# Reshaping a nanobody against a Dyadobacter plasmid stabilization protein

A phenylalanine on a strand near the target's N-terminus stood out at this binding site, joining helical side chains in a hydrophobic patch flanked by charged residues. The target was a plasmid stabilization protein from an unclassified Dyadobacter, possibly a single domain of it, and the binder was a nanobody. Every structure and binding outcome described here was computed, not measured.

Target sequence: MVVLFVNRFRKDLKSVPQNVRKKVFDVIQKLEAAESLEKSGLDCRKMEGQKSHEHYYRIRIGDWRIGVEYIHPDVTLLRVLSRGEIYKSFP

Starting nanobody, numbered sequentially along the chain: EVQLVESGGGLVQTGDSLRLSCAASGSTSIFFLEAWFRQAPGKQRELVARVDRRGRINYADFAKVRFTISRDTAKQTVYLQMSSLRPEDTAVYYCAVLDLLEDYWGQGTQVTVSS

In silico complex, binder last:
Amino acid sequence: MVVLFVNRFRKDLKSVPQNVRKKVFDVIQKLEAAESLEKSGLDCRKMEGQKSHEHYYRIRIGDWRIGVEYIHPDVTLLRVLSRGEIYKSFP
Amino acid sequence: EVQLVESGGGLVQTGDSLRLSCAASGSTSIFFLEAWFRQAPGKQRELVARVDRRGRINYADFAKVRFTISRDTAKQTVYLQMSSLRPEDTAVYYCAVLDLLEDYWGQGTQVTVSS
Repeated sequence: MVVLFVNRFRKDLKSVPQNVRKKVFDVIQKLEAAESLEKSGLDCRKMEGQKSHEHYYRIRIGDWRIGVEYIHPDVTLLRVLSRGEIYKSFP
Repeated sequence: EVQLVESGGGLVQTGDSLRLSCAASGSTSIFFLEAWFRQAPGKQRELVARVDRRGRINYADFAKVRFTISRDTAKQTVYLQMSSLRPEDTAVYYCAVLDLLEDYWGQGTQVTVSS
């Protein structure tokens, strides 16, 4: 898939621990290699309570979450937040 | 930081071909893609073509048949081969590097297609 980044994600990434940053890089590589989000082998779920035109998902990496918008073939990385924080701030 | 310089724009006639070049200098992260965009007067900037770091290519619908994006990694240069040019292709063409850390844009090169 094509992986895209927004400025807010870039800011979030600077604030995470180095071990989390390395896991985010592994996620990006898996996303690039996969045909679809469903075939990525990542722990991914659609965010609940969305409108029909909204395509927000979160990817789990330990106690952290990557918030994404998925419109095939594009995966846009929007946020990387702690588990508790993502449900307050994402989408 | 990445610096991008477009070249190869100009005034051409309907049906002509033109090759745009984008020379890159500096360093990207390991996660980036390269793209051409265009902007006609009074219109929004639109994607023409992109190539990701794995070499996968996507075109806008208007570009699929007439335009070809290519990359020379050794020269750090991206090309846009345009053929069968039409007056509606008149625009400023920008190259871009969309990187994990920052988006980089060239200054643009004017392409003008006369009837």

In the starting model, the nanobody's Phe31 (CDR1) lay against target Phe5, Phe25, Ile28 and Gln29, while its Leu100 (CDR3) met target Phe5, Phe9, Leu13 and Phe25. Salt bridges joined nanobody Arg50, Arg53 and Asp103 to target Asp74, Glu32 and Arg10, respectively. Each variant was built from, and compared with, the working design, meaning the best one so far. All changes were in the nanobody.

## 1. Arg56→Lys

Predicted affinity was higher with Arg56→Lys in CDR2. The arginine had rested on target Met1 and hydrogen-bonded to the backbones of Met1 and Glu32. Lysine kept the positive charge but only grazed Met1, so the contacts did not explain the gain. Lys56 entered the working design.

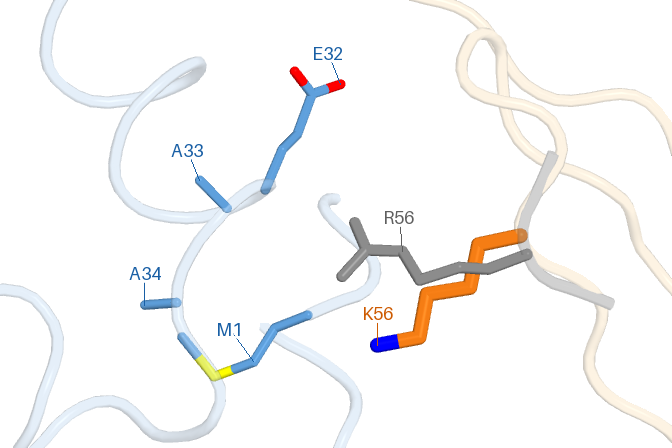
Arg56→Lys near target Met1, Glu32, Ala33 and Ala34, with the old side chain in gray, the new one in orange and target residues in blue. These views use one predicted model apiece and draw its polar contacts as dashes; the text follows the consensus of the predictions, so the two can differ.

## 2. Phe31→Tyr + Leu100→Asp

This pair, Phe31→Tyr + Leu100→Asp, ranked far worse, and no reliable binding mode emerged. Both original side chains had covered the hydrophobic patch around target Phe5 and Phe25. Bringing a hydroxyl and a carboxylate there probably left polar groups without water or partners, although their separate costs were unknown.

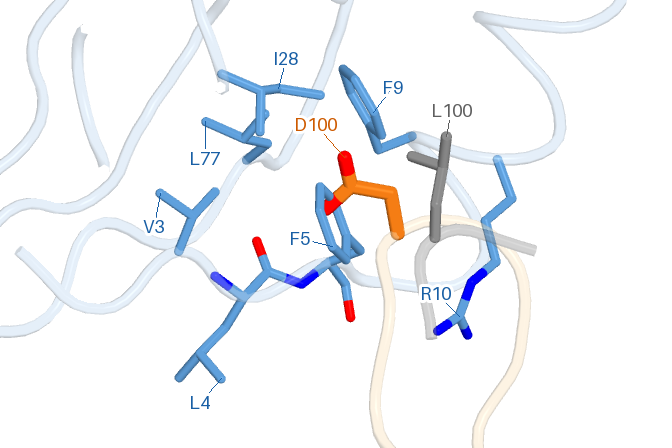
Leu100→Asp, overlaid on the earlier design's pose, near target Phe5, Phe9, Arg10 and Ile28.

## 3. Arg54→Pro

With Arg54→Pro in CDR2, predicted affinity was much lower and the docking became uncertain. Arg54 had leaned on target Glu32 and hydrogen-bonded to its backbone. Proline cannot donate that bond, but it also restricts the main chain, and it may have distorted the loop carrying the nanobody's Arg53.

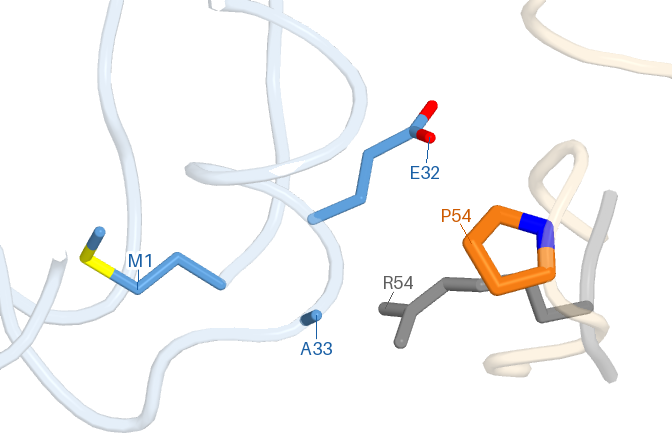
Arg54→Pro beside target Met1, Glu32 and Ala33.

## 4. Arg54→His + Glu102→Gln

The variant carrying Arg54→His + Glu102→Gln ranked better. His54 gave up the arginine's hydrogen bond and only brushed target Glu32. In CDR3, Gln102 stayed at the fringe of target Arg10, as the glutamate had. No new contact accounted for the improvement, and this comparison could not assign it to either change. Both were carried forward alongside Lys56.

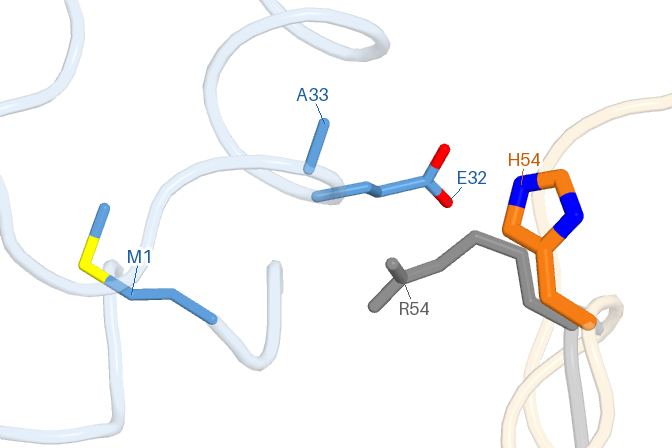
Arg54→His beside target Met1, Glu32 and Ala33.

## 5. Asn58→Gly

Asn58→Gly in CDR2 lowered predicted affinity. The asparagine had made light contact with target Val2 and Pro73, whereas glycine made no lasting contact. The nanobody's His54 gained a hydrogen bond and packing with target Glu32, but the lost touch, or glycine's extra flexibility, may have outweighed them. Asn58 stayed.

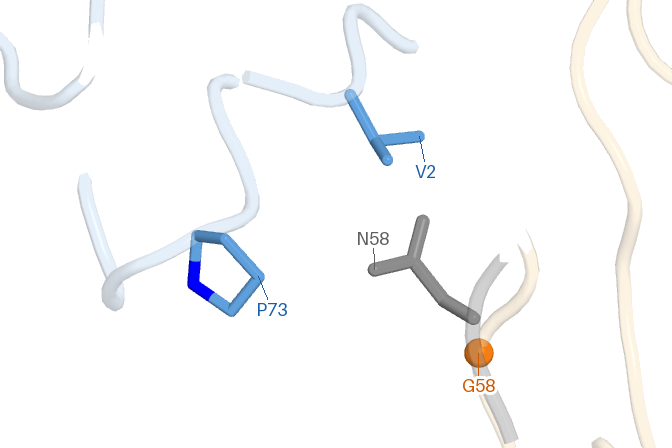
Asn58→Gly near target Val2 and Pro73.

## 6. Asp99→Trp + Asp103→Gln

Together, Asp99→Trp + Asp103→Gln in CDR3 ranked much worse, leaving the nanobody without a trustworthy placement. Asp99 had hydrogen-bonded through its backbone to target Arg10, and Asp103 had formed a salt bridge with the same residue. Losing negative charge beside that arginine was a plausible cause, as was crowding by the large tryptophan.

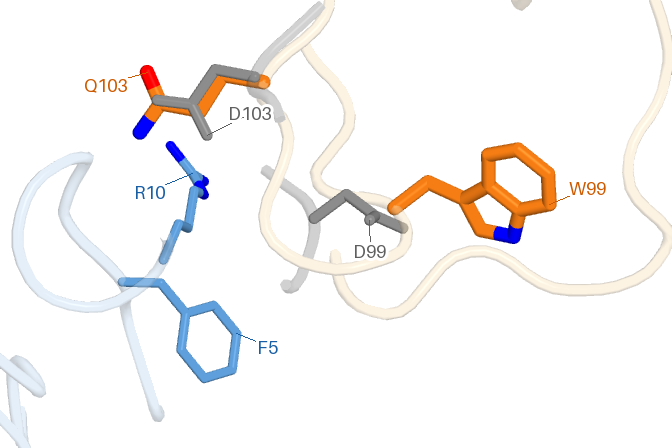
Asp99→Trp + Asp103→Gln, superimposed on the earlier design's pose, near target Phe5 and Arg10.

## 7. Phe31→Met + Arg53→Gln

Predicted affinity fell steeply for Phe31→Met + Arg53→Gln, and the complex could not be modelled with confidence. Flexible methionine replaced the flat ring that had lain against target Phe5 and Phe25. In CDR2, neutral glutamine could not reproduce the salt bridge to target Glu32. Either loss might have been enough.

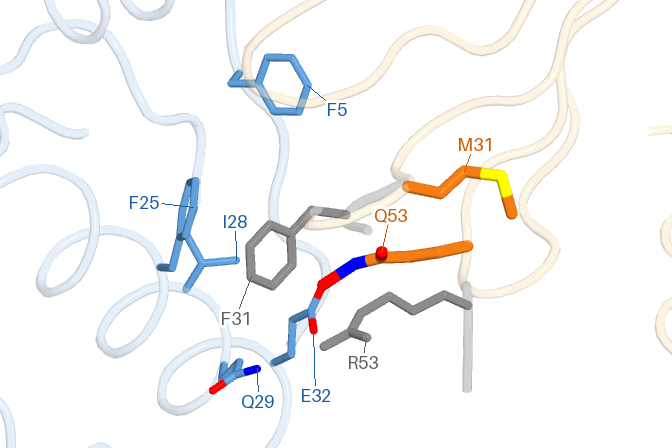
Phe31→Met + Arg53→Gln among target Phe5, Phe25, Ile28, Gln29 and Glu32.

## 8. Arg53→Val

On its own, Arg53→Val ranked far worse and gave no dependable pose. Valine is short and nonpolar, with neither the reach nor the charge to pair with target Glu32. Because nothing else changed, the result tied the loss to this position and suggested that the salt bridge helped hold CDR2 on the helix.

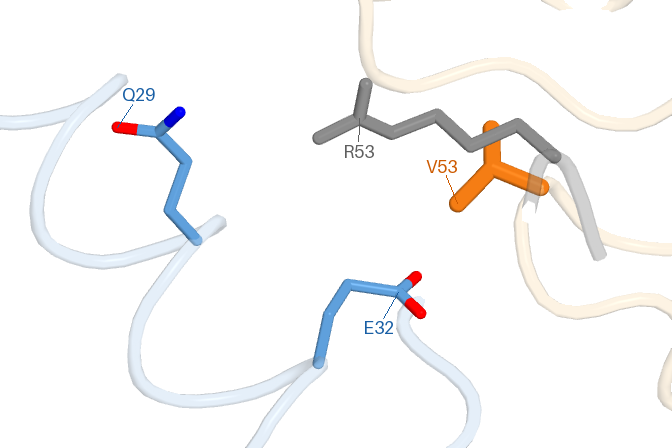
Arg53→Val facing target Gln29 and Glu32.

## 9. Arg53→Ser + Asn58→Gln

Arg53→Ser + Asn58→Gln also had much lower predicted affinity. Ser53 scarcely reached target Glu32, and the salt bridge was gone. Gln58 skimmed target Val2, Pro73 and Asp74, while the nanobody's His54 settled against Glu32 and hydrogen-bonded to it. Given the valine result, the missing arginine was the likelier cause, and a neighboring hydrogen bond apparently could not replace it.

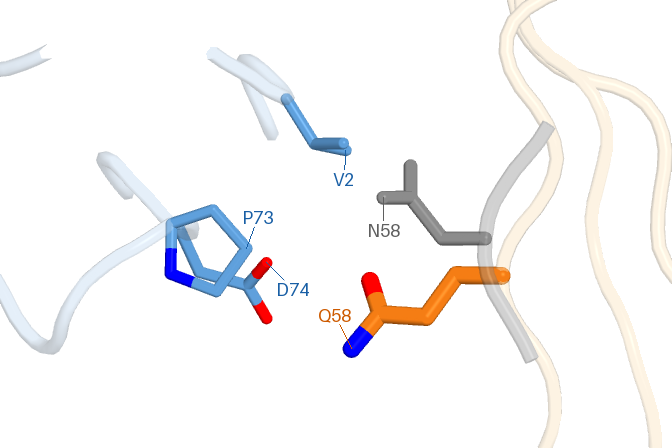
Asn58→Gln near target Val2, Pro73 and Asp74.

## 10. Arg50→Tyr + Asp103→Thr

The combination Arg50→Tyr + Asp103→Thr ranked far below the working design, with no convincing bound arrangement. Arg50 in CDR2 had rested on target Val2 and paired with Asp74, while Asp103 had paired with target Arg10. Both replacements were neutral, so the variant probably suffered from losing charge pairing on one or both sides of the site.

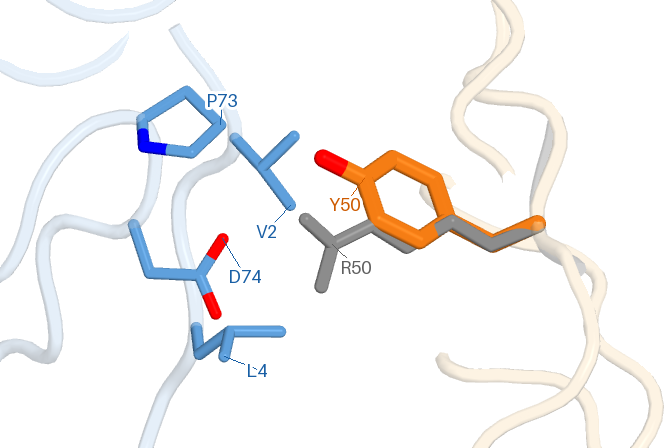
Arg50→Tyr, placed on the earlier design's pose, near target Val2, Leu4, Pro73 and Asp74.

## 11. Phe31→Leu

Predicted affinity was far lower after Phe31→Leu, and the model no longer placed the nanobody reliably. Leucine is hydrophobic too, but it is smaller and lacks the flat face that had met target Phe5, Phe25, Ile28 and Gln29. This single change suggested that the patch needed phenylalanine's size and shape as well as its nonpolar character.

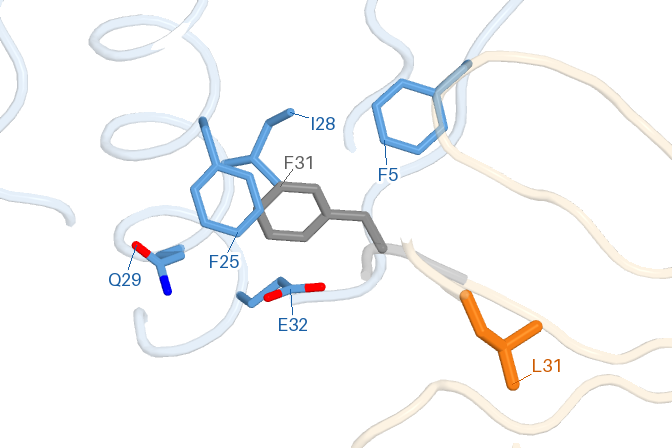
Phe31→Leu among target Phe5, Phe25, Ile28, Gln29 and Glu32.

## 12. Ser29→Gly + Lys56→Asn

Ser29→Gly + Lys56→Asn ranked much worse and left the binding mode unresolved. Ser29 in CDR1 had made no persistent target contact, and Lys56 had only grazed target Met1, so the contacts offered little explanation. Glycine may have loosened the loop that presented Phe31, or the charge at position 56 may have mattered.

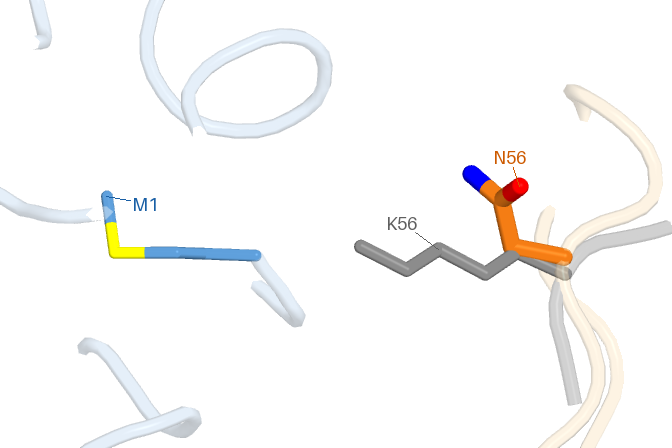
Lys56→Asn near target Met1.

## 13. Leu101→Asn

Leu101→Asn in CDR3 left predicted affinity essentially unchanged. Both side chains made only glancing contact with target Arg10. Tolerance of a polar replacement suggested that the leucine contributed little hydrophobic packing. With no clear gain, the working design kept Leu101.

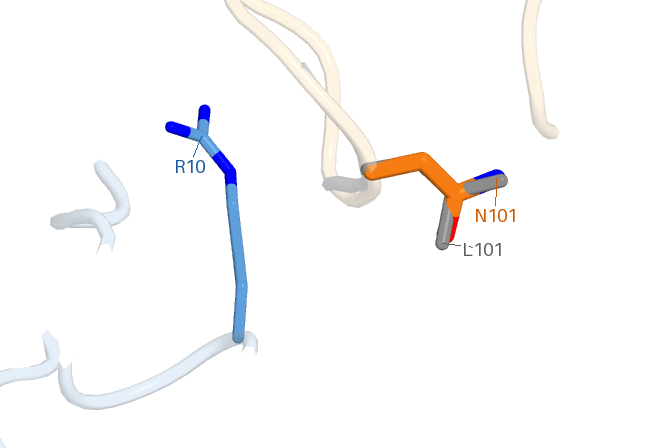
Leu101→Asn next to target Arg10.

## 14. Asp99→Asn + Leu101→Phe

The ranking was far worse for Asp99→Asn + Leu101→Phe. Asn99 preserved the backbone hydrogen bond to target Arg10, and Phe101 found new packing on target Leu13 and Lys14. The nanobody's Phe32 also reached target Phe5, and its His54 engaged target Glu32.

However, the nanobody's Phe31 lost its hold on target Phe5, Phe25 and Ile28. The added bulk or the missing charge may have shifted the binder, trading central packing for less useful contacts.

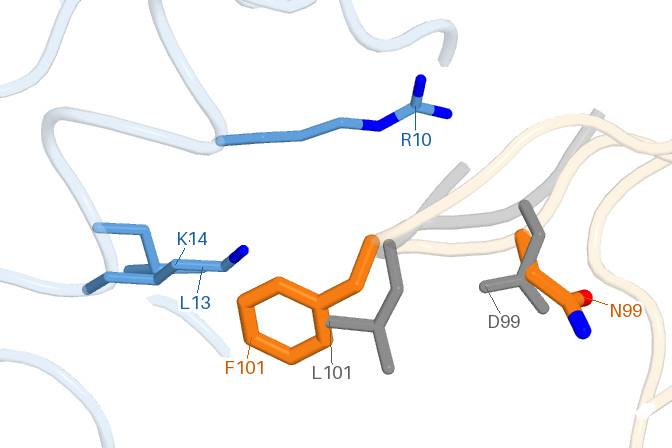
Asp99→Asn + Leu101→Phe near target Arg10, Leu13 and Lys14.

## 15. Leu33→Val + Asp103→Gly

For Leu33→Val + Asp103→Gly, predicted affinity was much lower, with no credible pose. Leu33 in CDR1 had lightly touched the target strand at Val2, Val3 and Leu4, and valine offered less reach. Glycine removed the carboxylate that had paired with target Arg10. Every variant lacking Asp103 had fared poorly, which implicated that salt bridge, though each carried a second change.

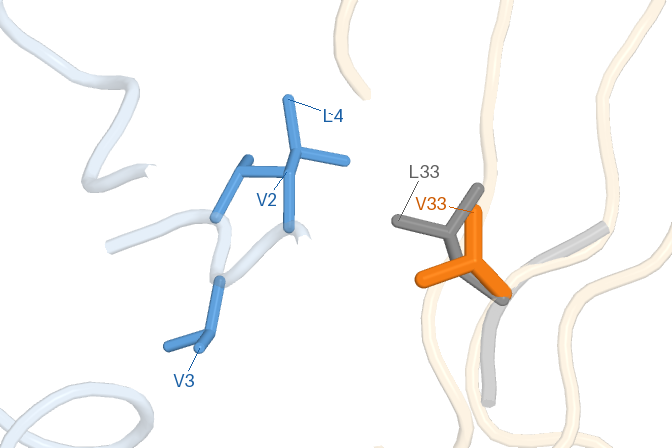
Leu33→Val, overlaid on the earlier design's pose, beside target Val2, Val3 and Leu4.

## 16. His54→Arg

The reversion His54→Arg ranked about the same as the working design. Arginine regained its packing on target Glu32 and its hydrogen bond to that residue's backbone, and the nanobody's Phe31 also met Glu32. These contacts brought no clear benefit, so His54 stayed. The tie hinted that Gln102 had supplied the gain in variant 4, by a route the contacts did not reveal.

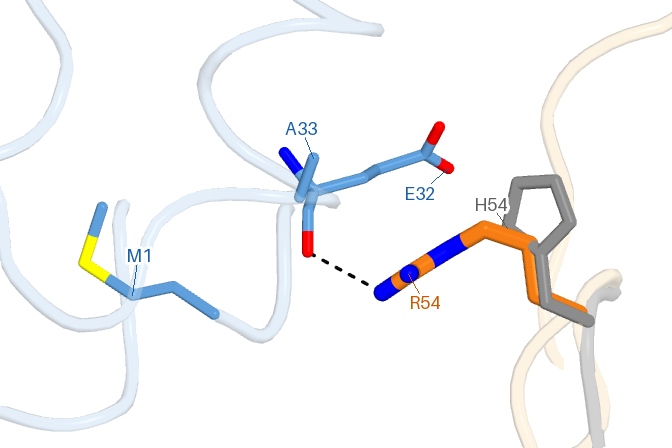
His54→Arg beside target Met1, Glu32 and Ala33.

## 17. Leu100→Phe

Predicted affinity was lower with Leu100→Phe. The ring retained leucine's contacts with target Phe5, Leu13 and Phe25, kept the backbone hydrogen bond to target Arg10, and additionally reached target Ile28. The larger side chain may have fitted less comfortably in a patch shared with the nanobody's Phe31. Leu100 was retained.

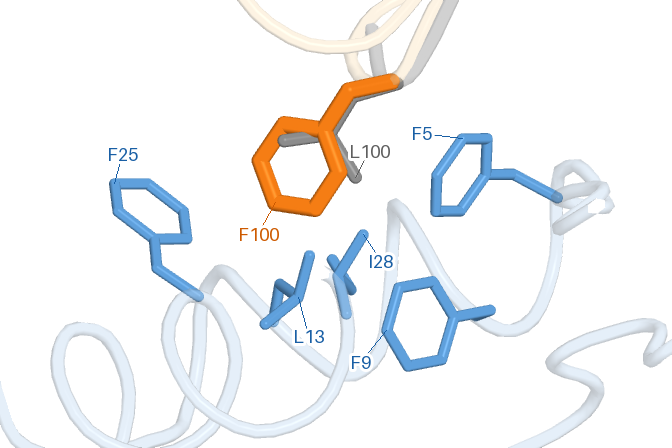
Leu100→Phe among target Phe5, Phe9, Leu13, Phe25 and Ile28.

## The final design and what the target favored

The best design overall was variant 4, carrying Arg54→His + Arg56→Lys + Glu102→Gln. It ranked far better than the starting nanobody, and its interface was predicted with confidence.

Final nanobody: EVQLVESGGGLVQTGDSLRLSCAASGSTSIFFLEAWFRQAPGKQRELVARVDRHGKINYADFAKVRFTISRDTAKQTVYLQMSSLRPEDTAVYYCAVLDLLQDYWGQGTQVTVSS

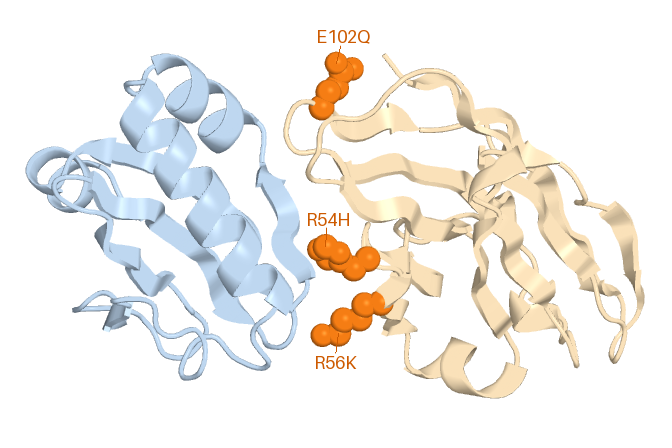
The whole final complex, with the target in pale blue, the nanobody in pale orange and the side chains that differ from the start as orange spheres.

The predictions favored a closely fitted hydrophobic center over target Phe5, Leu13, Phe25 and Ile28. On the nanobody, that meant an aromatic phenylalanine at position 31 and an aliphatic leucine at position 100. Swapping either residue type for the other lowered predicted affinity.

Around that center, they favored complementary charges: nanobody Arg53 against target Glu32, Arg50 against target Asp74, and Asp103 against target Arg10, which also bonded to the backbones of nanobody Asp99 and Leu100. Support was most direct for Arg53, since Arg50, Asp99 and Asp103 were never changed alone.

The gains came at the nanobody's rim, where the predictions preferred lysine to arginine at 56 and probably glutamine at 102, and accepted histidine or arginine at 54. They argued against proline at 54, glycine at 58, neutralizing the salt bridges, and adding contacts at the expense of Phe31's fit.